A methionine on a helix of the target, an HMA domain-containing protein from a Candidatus Dojkabacteria bacterium, offers a flexible, nonpolar surface within a hydrophobic patch bordered by glutamates. The binder is a nanobody, and each chain is numbered sequentially.

Target sequence: MEKTIKVNGMHCNACVMLIRIELEENGFEKNIDSINLLEDNKGQVKVINIKDEDETKIISLINNLDNYEVI

Starting nanobody: QVQLVESGGGLVQPGGSLRLSCAASGFTGTVLAMGWYRQAPGKQRELVARFRILASNEYADSVKGRFTISGDNAKNTVYLQMNSLKPEDTAVYYCNAFLTEDLDALPYDQYWGQGTQVTVSS

Structure prediction before any mutation:
């Protein structure tokens, strides 16, 4: 399964790197296709080869950073 | 060449306190995340606490309310204040850091310290 996750609060490359670190440290390194900045302090996280339960965990990992919010 | 320099470990009685420090030497750039993992004999290494740039600090559930991580970005250093120590906190504590020398142009890398022993025993 492949998903694009939209995120509020991403405004710089440090944000991209922090989200990447969080996902990699929780076992999702091979599931990251891309993490990109968008307009208006938003970004997107594209993940591949995930199950439905993995999507919920990835969303929770991003939200638990507290400076970011999955839309 | 980047090195993580740890200090502050030792032997302490239950209920006591220790303060660990870790400094990234030989480094000019951005600290993305920095903190400690610990490993007791026969167990897997586990996260204890992590300072993060532009995000909240992270703590293991077992240390919340007892341990506090803080940073001095001017010195590329983090401190772990360990209060109300229990025998279950006995482990080797490893400093861990995610650093980049150029936030815009270079990837980040992960670094580990040599470890410092913390022993909580009567």
């Amino acid at each position: 399964m492949e998903k694009t996750i939209k995120v509020n609060g991403m405004h710089c490359n440090a944000c991209v790197m922090l989200i990447r670190i969080e996902l990699e440290e929780n076992g999702f390194e091979k599931n990251i296709d891309s993490i990109n900045l968008l307009e208006d302090n938003k970004g997107q996280v594209k993940v591949i080869n995930i199950k439905d339960e993995d999507e919920t965990k990835i969303i929770s990992l991003i939200n638990n950073l507290d400076n970011y919010e999955v839309i | 060449q980047v090195q993580l320099v740890e200090s502050g470990g030792g032997l302490v009685q239950p209920g006591g306190s220790l303060r660990l420090s870790c400094a990234a030497s030989g480094f000019t750039g951005t600290v993305l995340a920095m903190g400690w993992y610990r490993q007791a004999p026969g167990k897997q290494r586990e996260l204890v606490a992590r300072f993060r740039i532009l995000a909240s600090n992270e703590y293991a559930d077992s240390v919340k309310g007892r341990f506090t991580i803080s940073g001095d970005n001017a010195k590329n250093t983090v401190y772990l204040q360990m209060n109300s120590l229990k025998p279950e906190d006995t482990a080797v504590y490893y400093c861990n850091a995610f650093l980049t020398e150029d936030l815009d142009a270079l990837p980040y890398d992960q670094y580990w310290g040599q470890g410092t022993q913390v022993t909580v025993s009567s």

All structures and outcomes here come from computed predictions, and no affinity has been measured.

The target's patch comprises Ala14, Met17, Leu18 and Ile21, and the nanobody covers it with Leu32, Ile53, Phe98, Leu103 and Tyr108. Binder Arg50 and Arg52 pair with target Glu25 and Glu22, respectively, while CDR2 runs along the target from Leu65 to Tyr68. This starting design is the first running best.

With R50I/F98H/L106Q/Y108G, predicted binding is sharply reduced. Ile50 gives up the salt bridge to target Glu25, and Gly108 loses the tyrosine's packing against Met17, Arg20 and Ile21 and its hydrogen bond to Glu24. These losses probably outweigh the new hydrogen bond from His98 to Glu25.

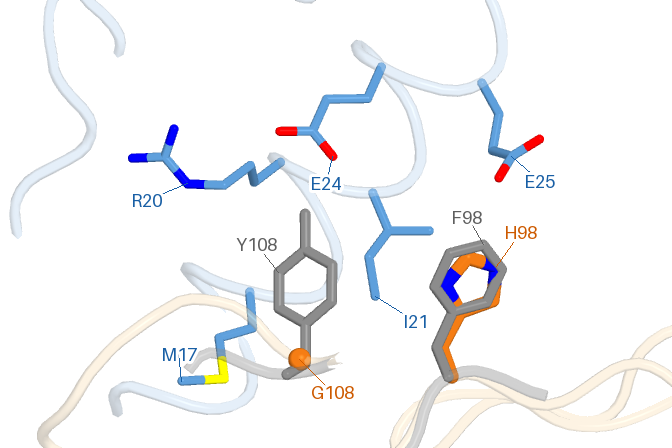
Y108G and F98H beside target Met17, Ile21 and Glu25, with old side chains gray, new ones orange and target residues blue. Here and below, any dashes link polar atoms that lie close in one sampled model; some don't hold up in repeat predictions, and the text doesn't count them.

L54F/F98Y/L103Y/D104N is predicted to be damaging. Phe54 reaches target Ala14 and Tyr98 hydrogen-bonds to Glu25, but Tyr103 leaves Asn13 and Met17 for Cys12. Binder Ser56 also loses a hydrogen bond to the target's Leu65 backbone, so the larger rings may unsettle the existing fit.

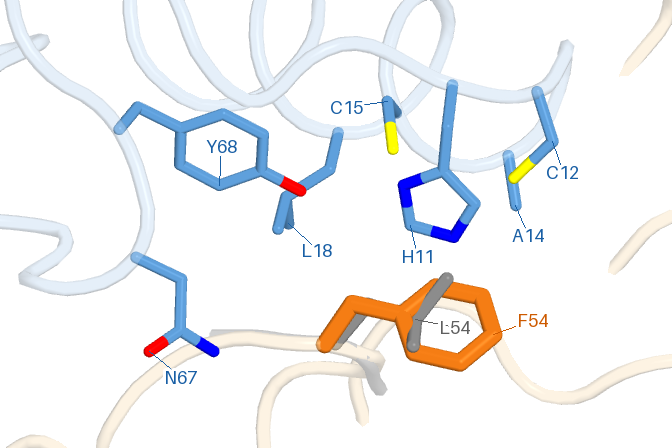
L54F near target Ala14, Asn67 and Tyr68.

A55W/E58H/F98M greatly reduces predicted binding, and no reliable pose emerges. Binder Ala55 normally sits against target Leu65, where tryptophan may be too bulky, although removing the Phe98 ring from target Ile21 could also matter.

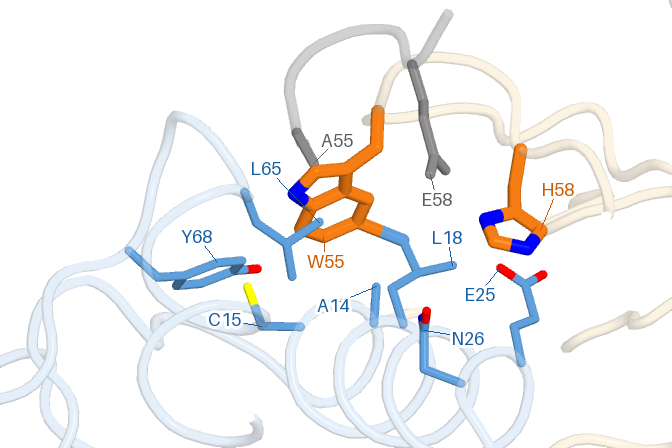
A55W and E58H with target Leu18, Glu25 and Leu65.

V31I/R52Y/L103I/P107R leaves predicted binding essentially unchanged and is not carried forward. Tyr52 trades the salt bridge to target Glu22 for a hydrogen bond and adds packing against Leu18 and Ile21, while binder Arg50 takes over the charge pairing. Ile103 keeps the leucine's packing. A positive charge at binder position 52 thus appears dispensable.

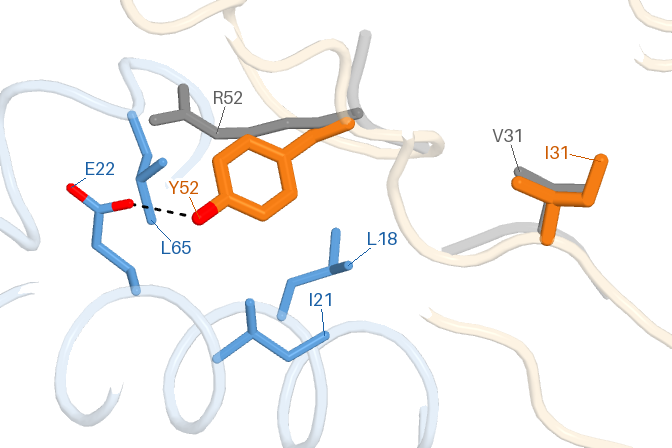
R52Y and V31I with target Leu18, Ile21, Glu22 and Leu65.

For R52K/L54F/F98Y/L103Y, predicted binding is reduced. Lys52 preserves the salt bridge to target Glu22. As before, however, this aromatic trio comes with loss of contact between binder position 103 and target Met17, and of a Ser56 hydrogen bond, which casts suspicion on the shared replacements.

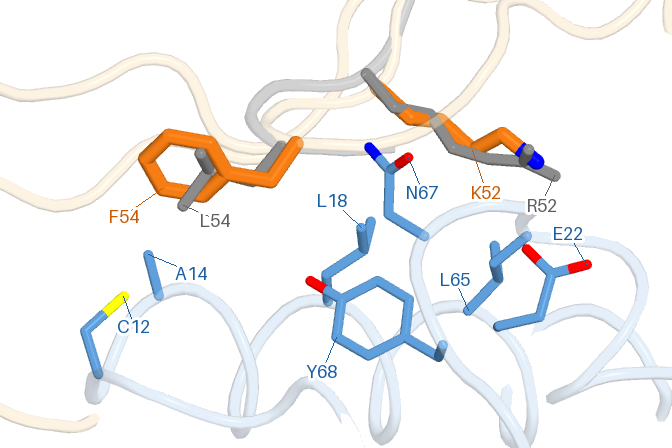
L54F and R52K near target Cys12, Ala14 and Glu22.

L32N/R52K/L54T/S56K is predicted to be severely damaging. The pose is uncertain, so only the old contacts offer clues. In CDR1, polar asparagine replaces a leucine that covers target Ala14, Met17 and Ile21. In CDR2, a long lysine replaces the serine that hydrogen-bonds to target Leu65 and Asp66.

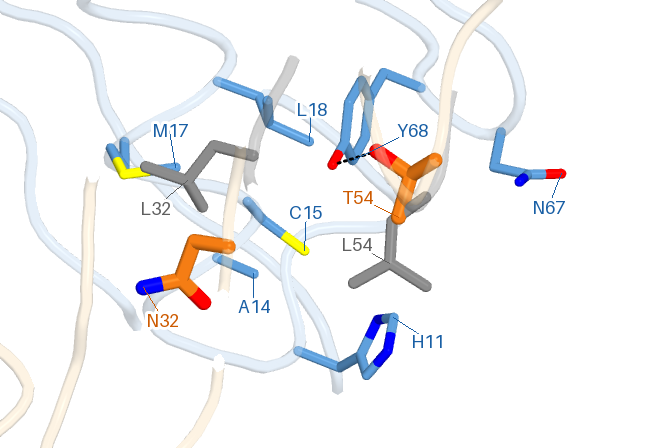
L54T and L32N near target Ala14, Met17 and Tyr68.

Predicted binding falls steeply with S56G/E58Q/T100W. Gly56 keeps the main-chain hydrogen bond to target Leu65 but lacks the hydroxyl that engages that backbone and Asp66. Trp100 gains packing against target Asn13, Ala14 and Met17, while binder Leu103 loses its bond to Asn13 and its contact with Ala14. The combined result cannot tell us what each replacement contributes.

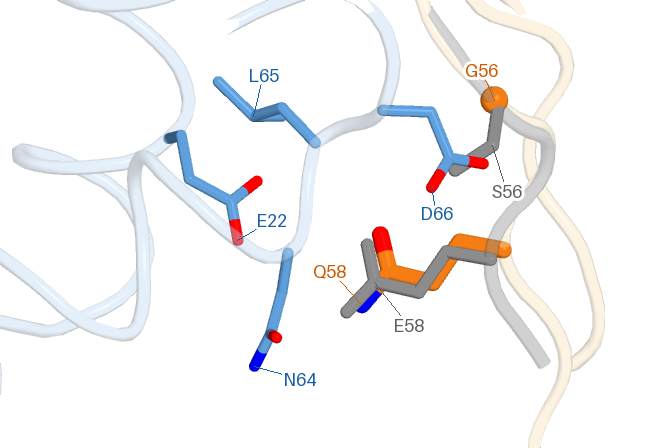
S56G and E58Q beside target Glu22, Leu65 and Asp66.

The design R52H/L54M/S56L has much reduced predicted binding and no dependable pose. Histidine, shorter than arginine and mostly neutral, is unlikely to sustain the salt bridge to target Glu22, and leucine cannot reproduce the side-chain hydrogen bonds of binder Ser56.

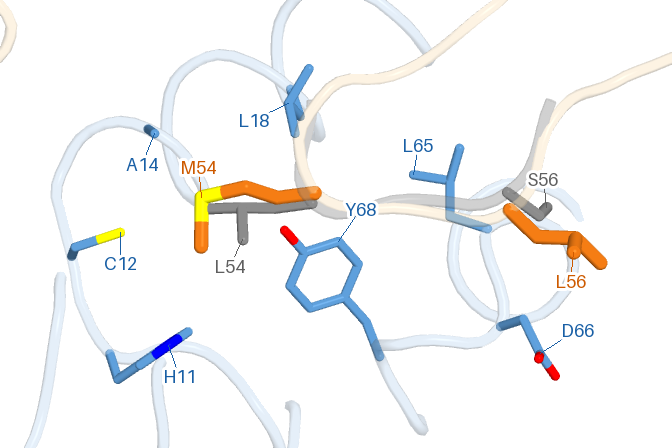
L54M and S56L near target Leu18, Leu65 and Asp66.

L54F/S56P/L103Y is predicted to be highly damaging, and its contacts cannot be assigned. Proline has neither a hydroxyl nor a backbone amide hydrogen, and it restricts the loop, so it plausibly disrupts the pairing of CDR2 with target Leu65.

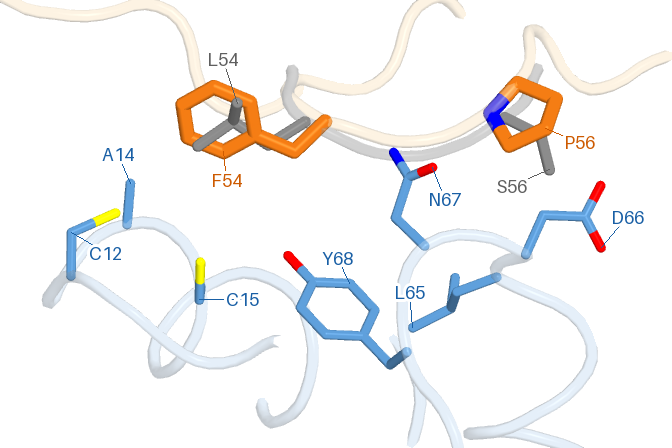
L54F and S56P near target Ala14, Leu65 and Asp66.

With L32Y/I53Y/A55Q, predicted binding is greatly reduced. Each replacement puts a larger, more polar side chain against a nonpolar part of the target, either the Met17 and Leu18 patch or Leu65. Crowding is a reasonable guess, though no trustworthy pose supports it.

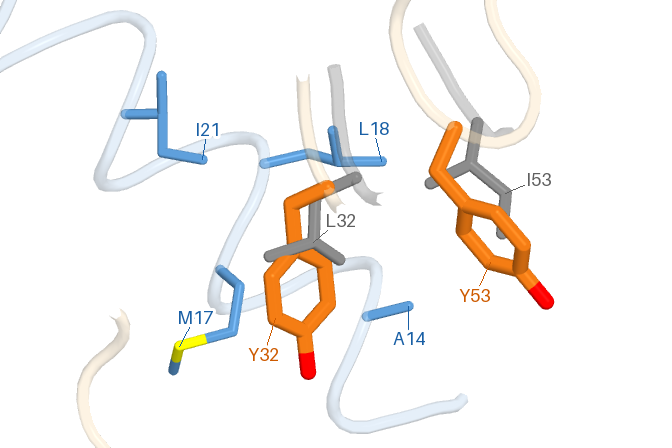
L32Y and I53Y with target Ala14, Met17, Leu18 and Ile21.

S56G/E58Q/L103A/P107Y reduces predicted binding. Gly56 again forfeits the serine's side-chain bonds, and Ala103 withdraws from target Asn13, Ala14 and Met17. Gln58 and Tyr107 only graze the target, apparently too lightly to compensate.

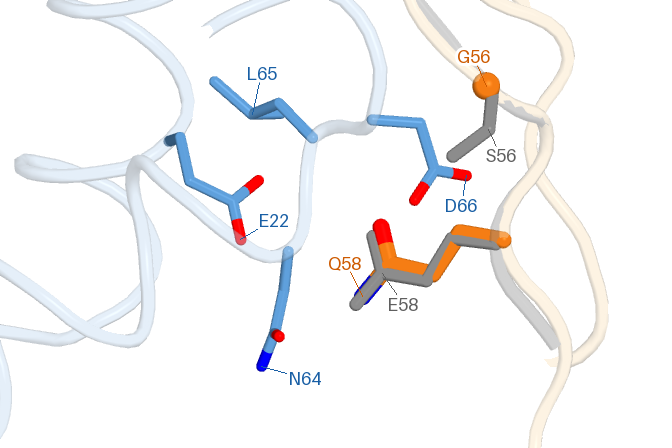
S56G and E58Q with target Glu22, Asn64, Leu65 and Asp66.

S56D/F98V/Y108E is predicted to be very damaging and yields no settled pose. In the starting arrangement, Asp56 would face target Asp66 and Glu108 would face target Glu24. Charge repulsion may therefore compound the loss of aromatic cover over Ile21.

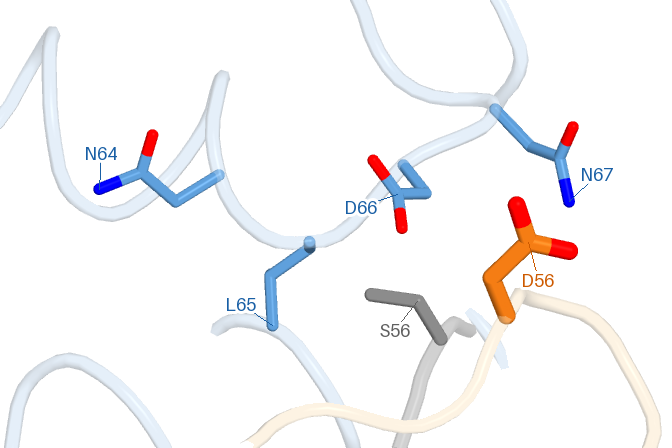
S56D beside target Leu65, Asp66 and Asn67.

For I53Q/L54V/A55L/Y108P, predicted binding is strongly reduced, with the arrangement left unresolved. Likely costs include a polar glutamine against target Leu18 and the removal of binder Tyr108, whose ring and hydroxyl suit the boundary between the hydrophobic patch and Glu24.

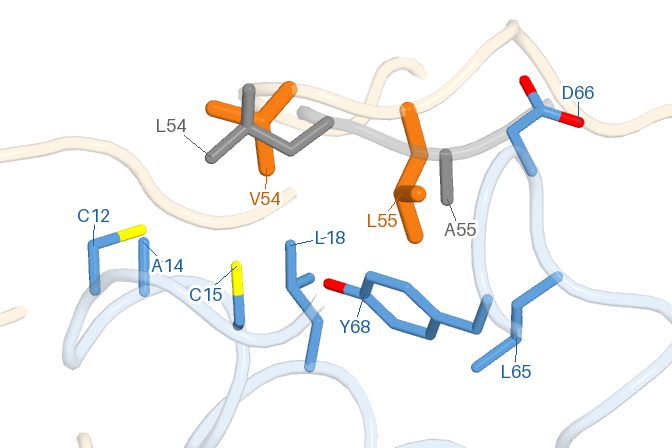
A55L and L54V near target Leu18, Leu65 and Tyr68.

L32Y/L103T/Y108E is predicted to be severely damaging. The original side chains all touch target Met17, so this design alters the methionine's surroundings and also brings an acid near Glu24. Without a credible pose, neither explanation can be confirmed.

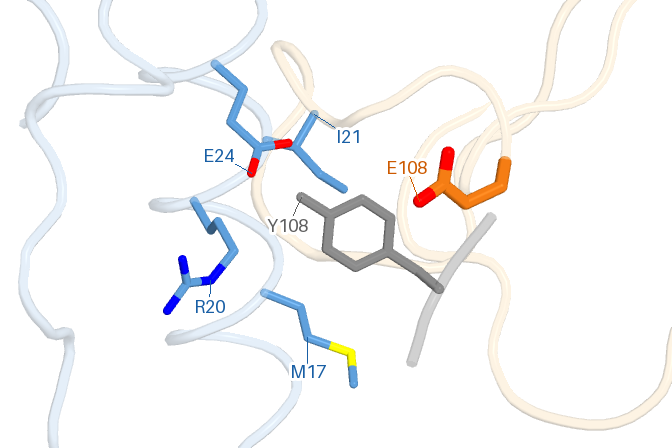
Y108E, laid onto the earlier design's pose, with target Met17, Arg20, Ile21 and Glu24.

With R52Y/E58Q/P107Y, predicted binding is improved, and this design becomes the running best. Tyr52 spreads across target Leu18, Ile21 and Leu65 and hydrogen-bonds to Glu22, while binder Arg50 now pairs with both Glu22 and Glu25. Gln58 removes a negative charge near Glu22, bonds to the target's Asn64 backbone and rests on Leu65. Tyr107 merely brushes Met17. The CDR2 replacements seem the likeliest source of the gain, but none is tested alone, and each has appeared in a design that brings no improvement.

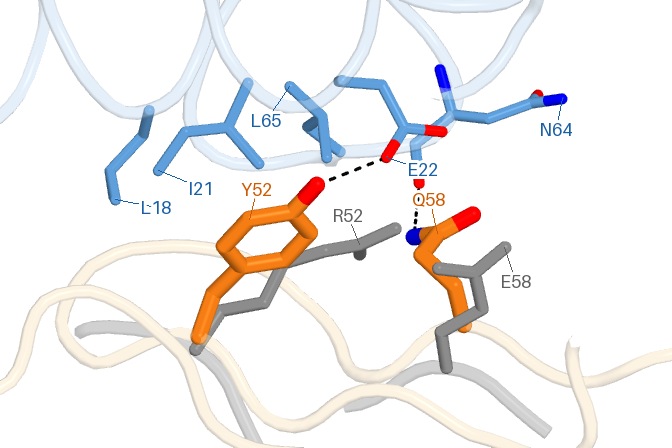
R52Y and E58Q with target Leu18, Ile21, Glu22, Asn64 and Leu65.

Made on this new background, L54S/Q58H/F98V sharply reduces predicted binding. No firm pose results. Valine probably covers target Ile21 and Glu25 less well than Phe98, and histidine may miss the glutamine's bond to Asn64. Binder Leu54 bonds through its backbone, so its contacts say little about the effect of serine.

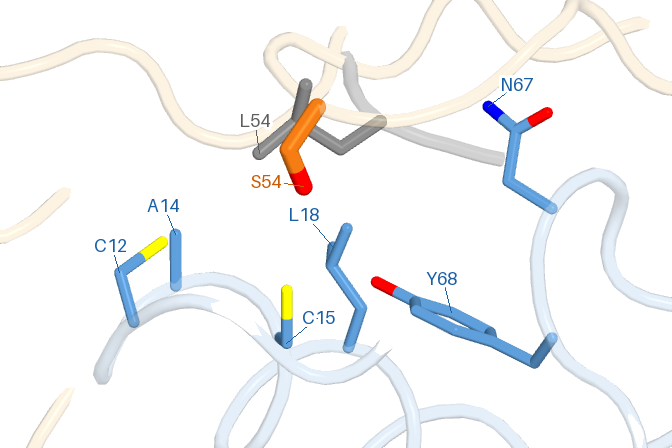
L54S near target Ala14, Asn67 and Tyr68.

A55Q/Q58I/F98R/L103K is predicted to be highly damaging, again without a reliable pose. Polar or charged groups replace nonpolar ones facing target Leu65, Ile21 and Ala14, and Ile58 has no amide to offer Asn64. The nearby glutamates do not appear to make positive charge welcome everywhere.

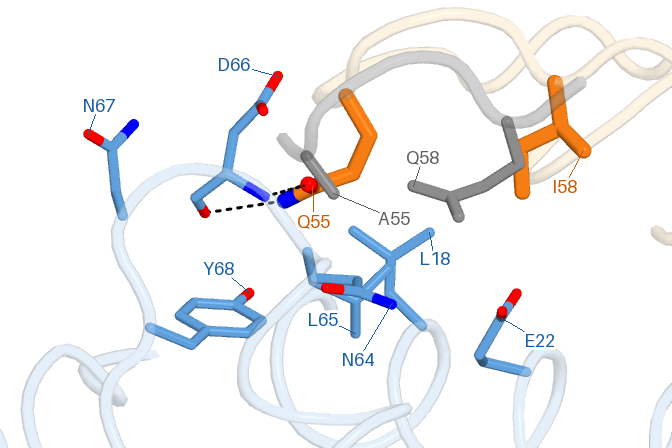
A55Q and Q58I near target Glu22, Asn64 and Leu65.

T30I/V31I/T100W/A105I is predicted to be advantageous and becomes the running best. Where Thr100 in CDR3 only skims target Met17, the broad tryptophan ring lies against Asn13, Ala14 and Met17. Binder Ile53, Leu106 and Tyr108 gain packing against target Leu18, Met17 and Glu24, respectively. In exchange, binder Leu103 and Asp104 lose hydrogen bonds to Asn13, and Leu106 leaves Val16. The new isoleucines make no lasting target contact, which points to Trp100 without isolating it. The earlier design with T100W may have suffered from its missing Ser56.

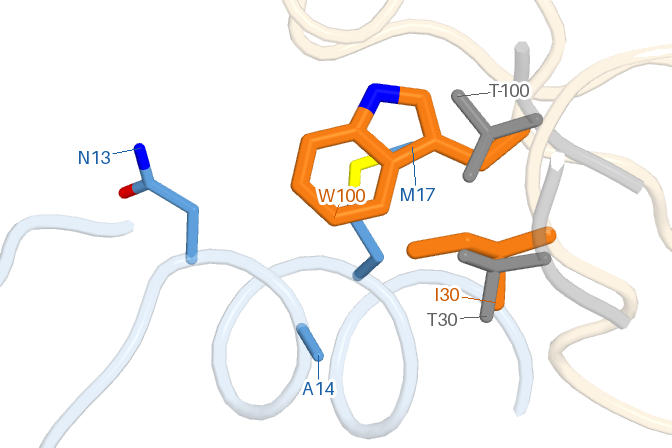
T100W and T30I with target Asn13, Ala14 and Met17.

The best design overall carries T30I/V31I/R52Y/E58Q/T100W/A105I/P107Y. Its predicted binding is greatly improved over the start, and its interface is modelled with confidence.

Final nanobody: QVQLVESGGGLVQPGGSLRLSCAASGFTGIILAMGWYRQAPGKQRELVARFYILASNQYADSVKGRFTISGDNAKNTVYLQMNSLKPEDTAVYYCNAFLWEDLDILYYDQYWGQGTQVTVSS

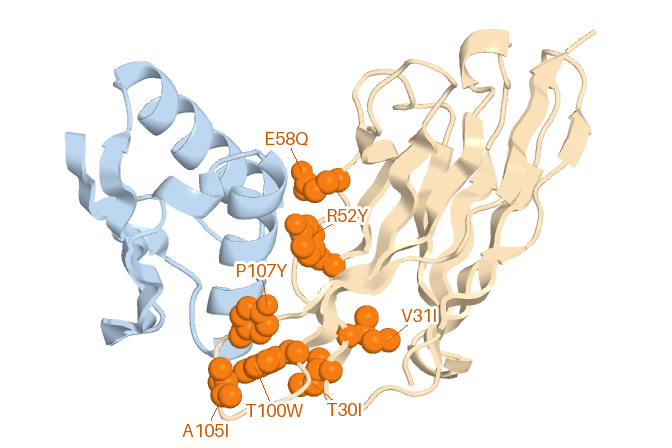
The final complex, with the target pale blue, the binder pale orange and side chains that differ from the start as orange spheres.

The predictions favor a binder that covers the target's Met17 patch with nonpolar surface: aliphatic Leu32 and Ile53, and aromatic Phe98, Trp100 and Tyr108. At the acidic border, they favor binder Arg50 for charge pairing, tyrosines at 37, 52 and 108 for hydrogen bonds, and neutral Gln58. Along target Leu65 to Tyr68, they favor a close-fitting CDR2 with the backbone bonds of Leu54, a small Ala55 and the hydroxyl of Ser56.

Because replacements come in groups, the cautions are inferences. Every design that replaces binder Leu32, Ala55, Ser56, Phe98 or Tyr108 has reduced predicted binding. The predictions also argue against acids facing target Glu24 or Asp66, polar groups on the hydrophobic patch, and aromatic rings placed together at binder positions 54 and 103.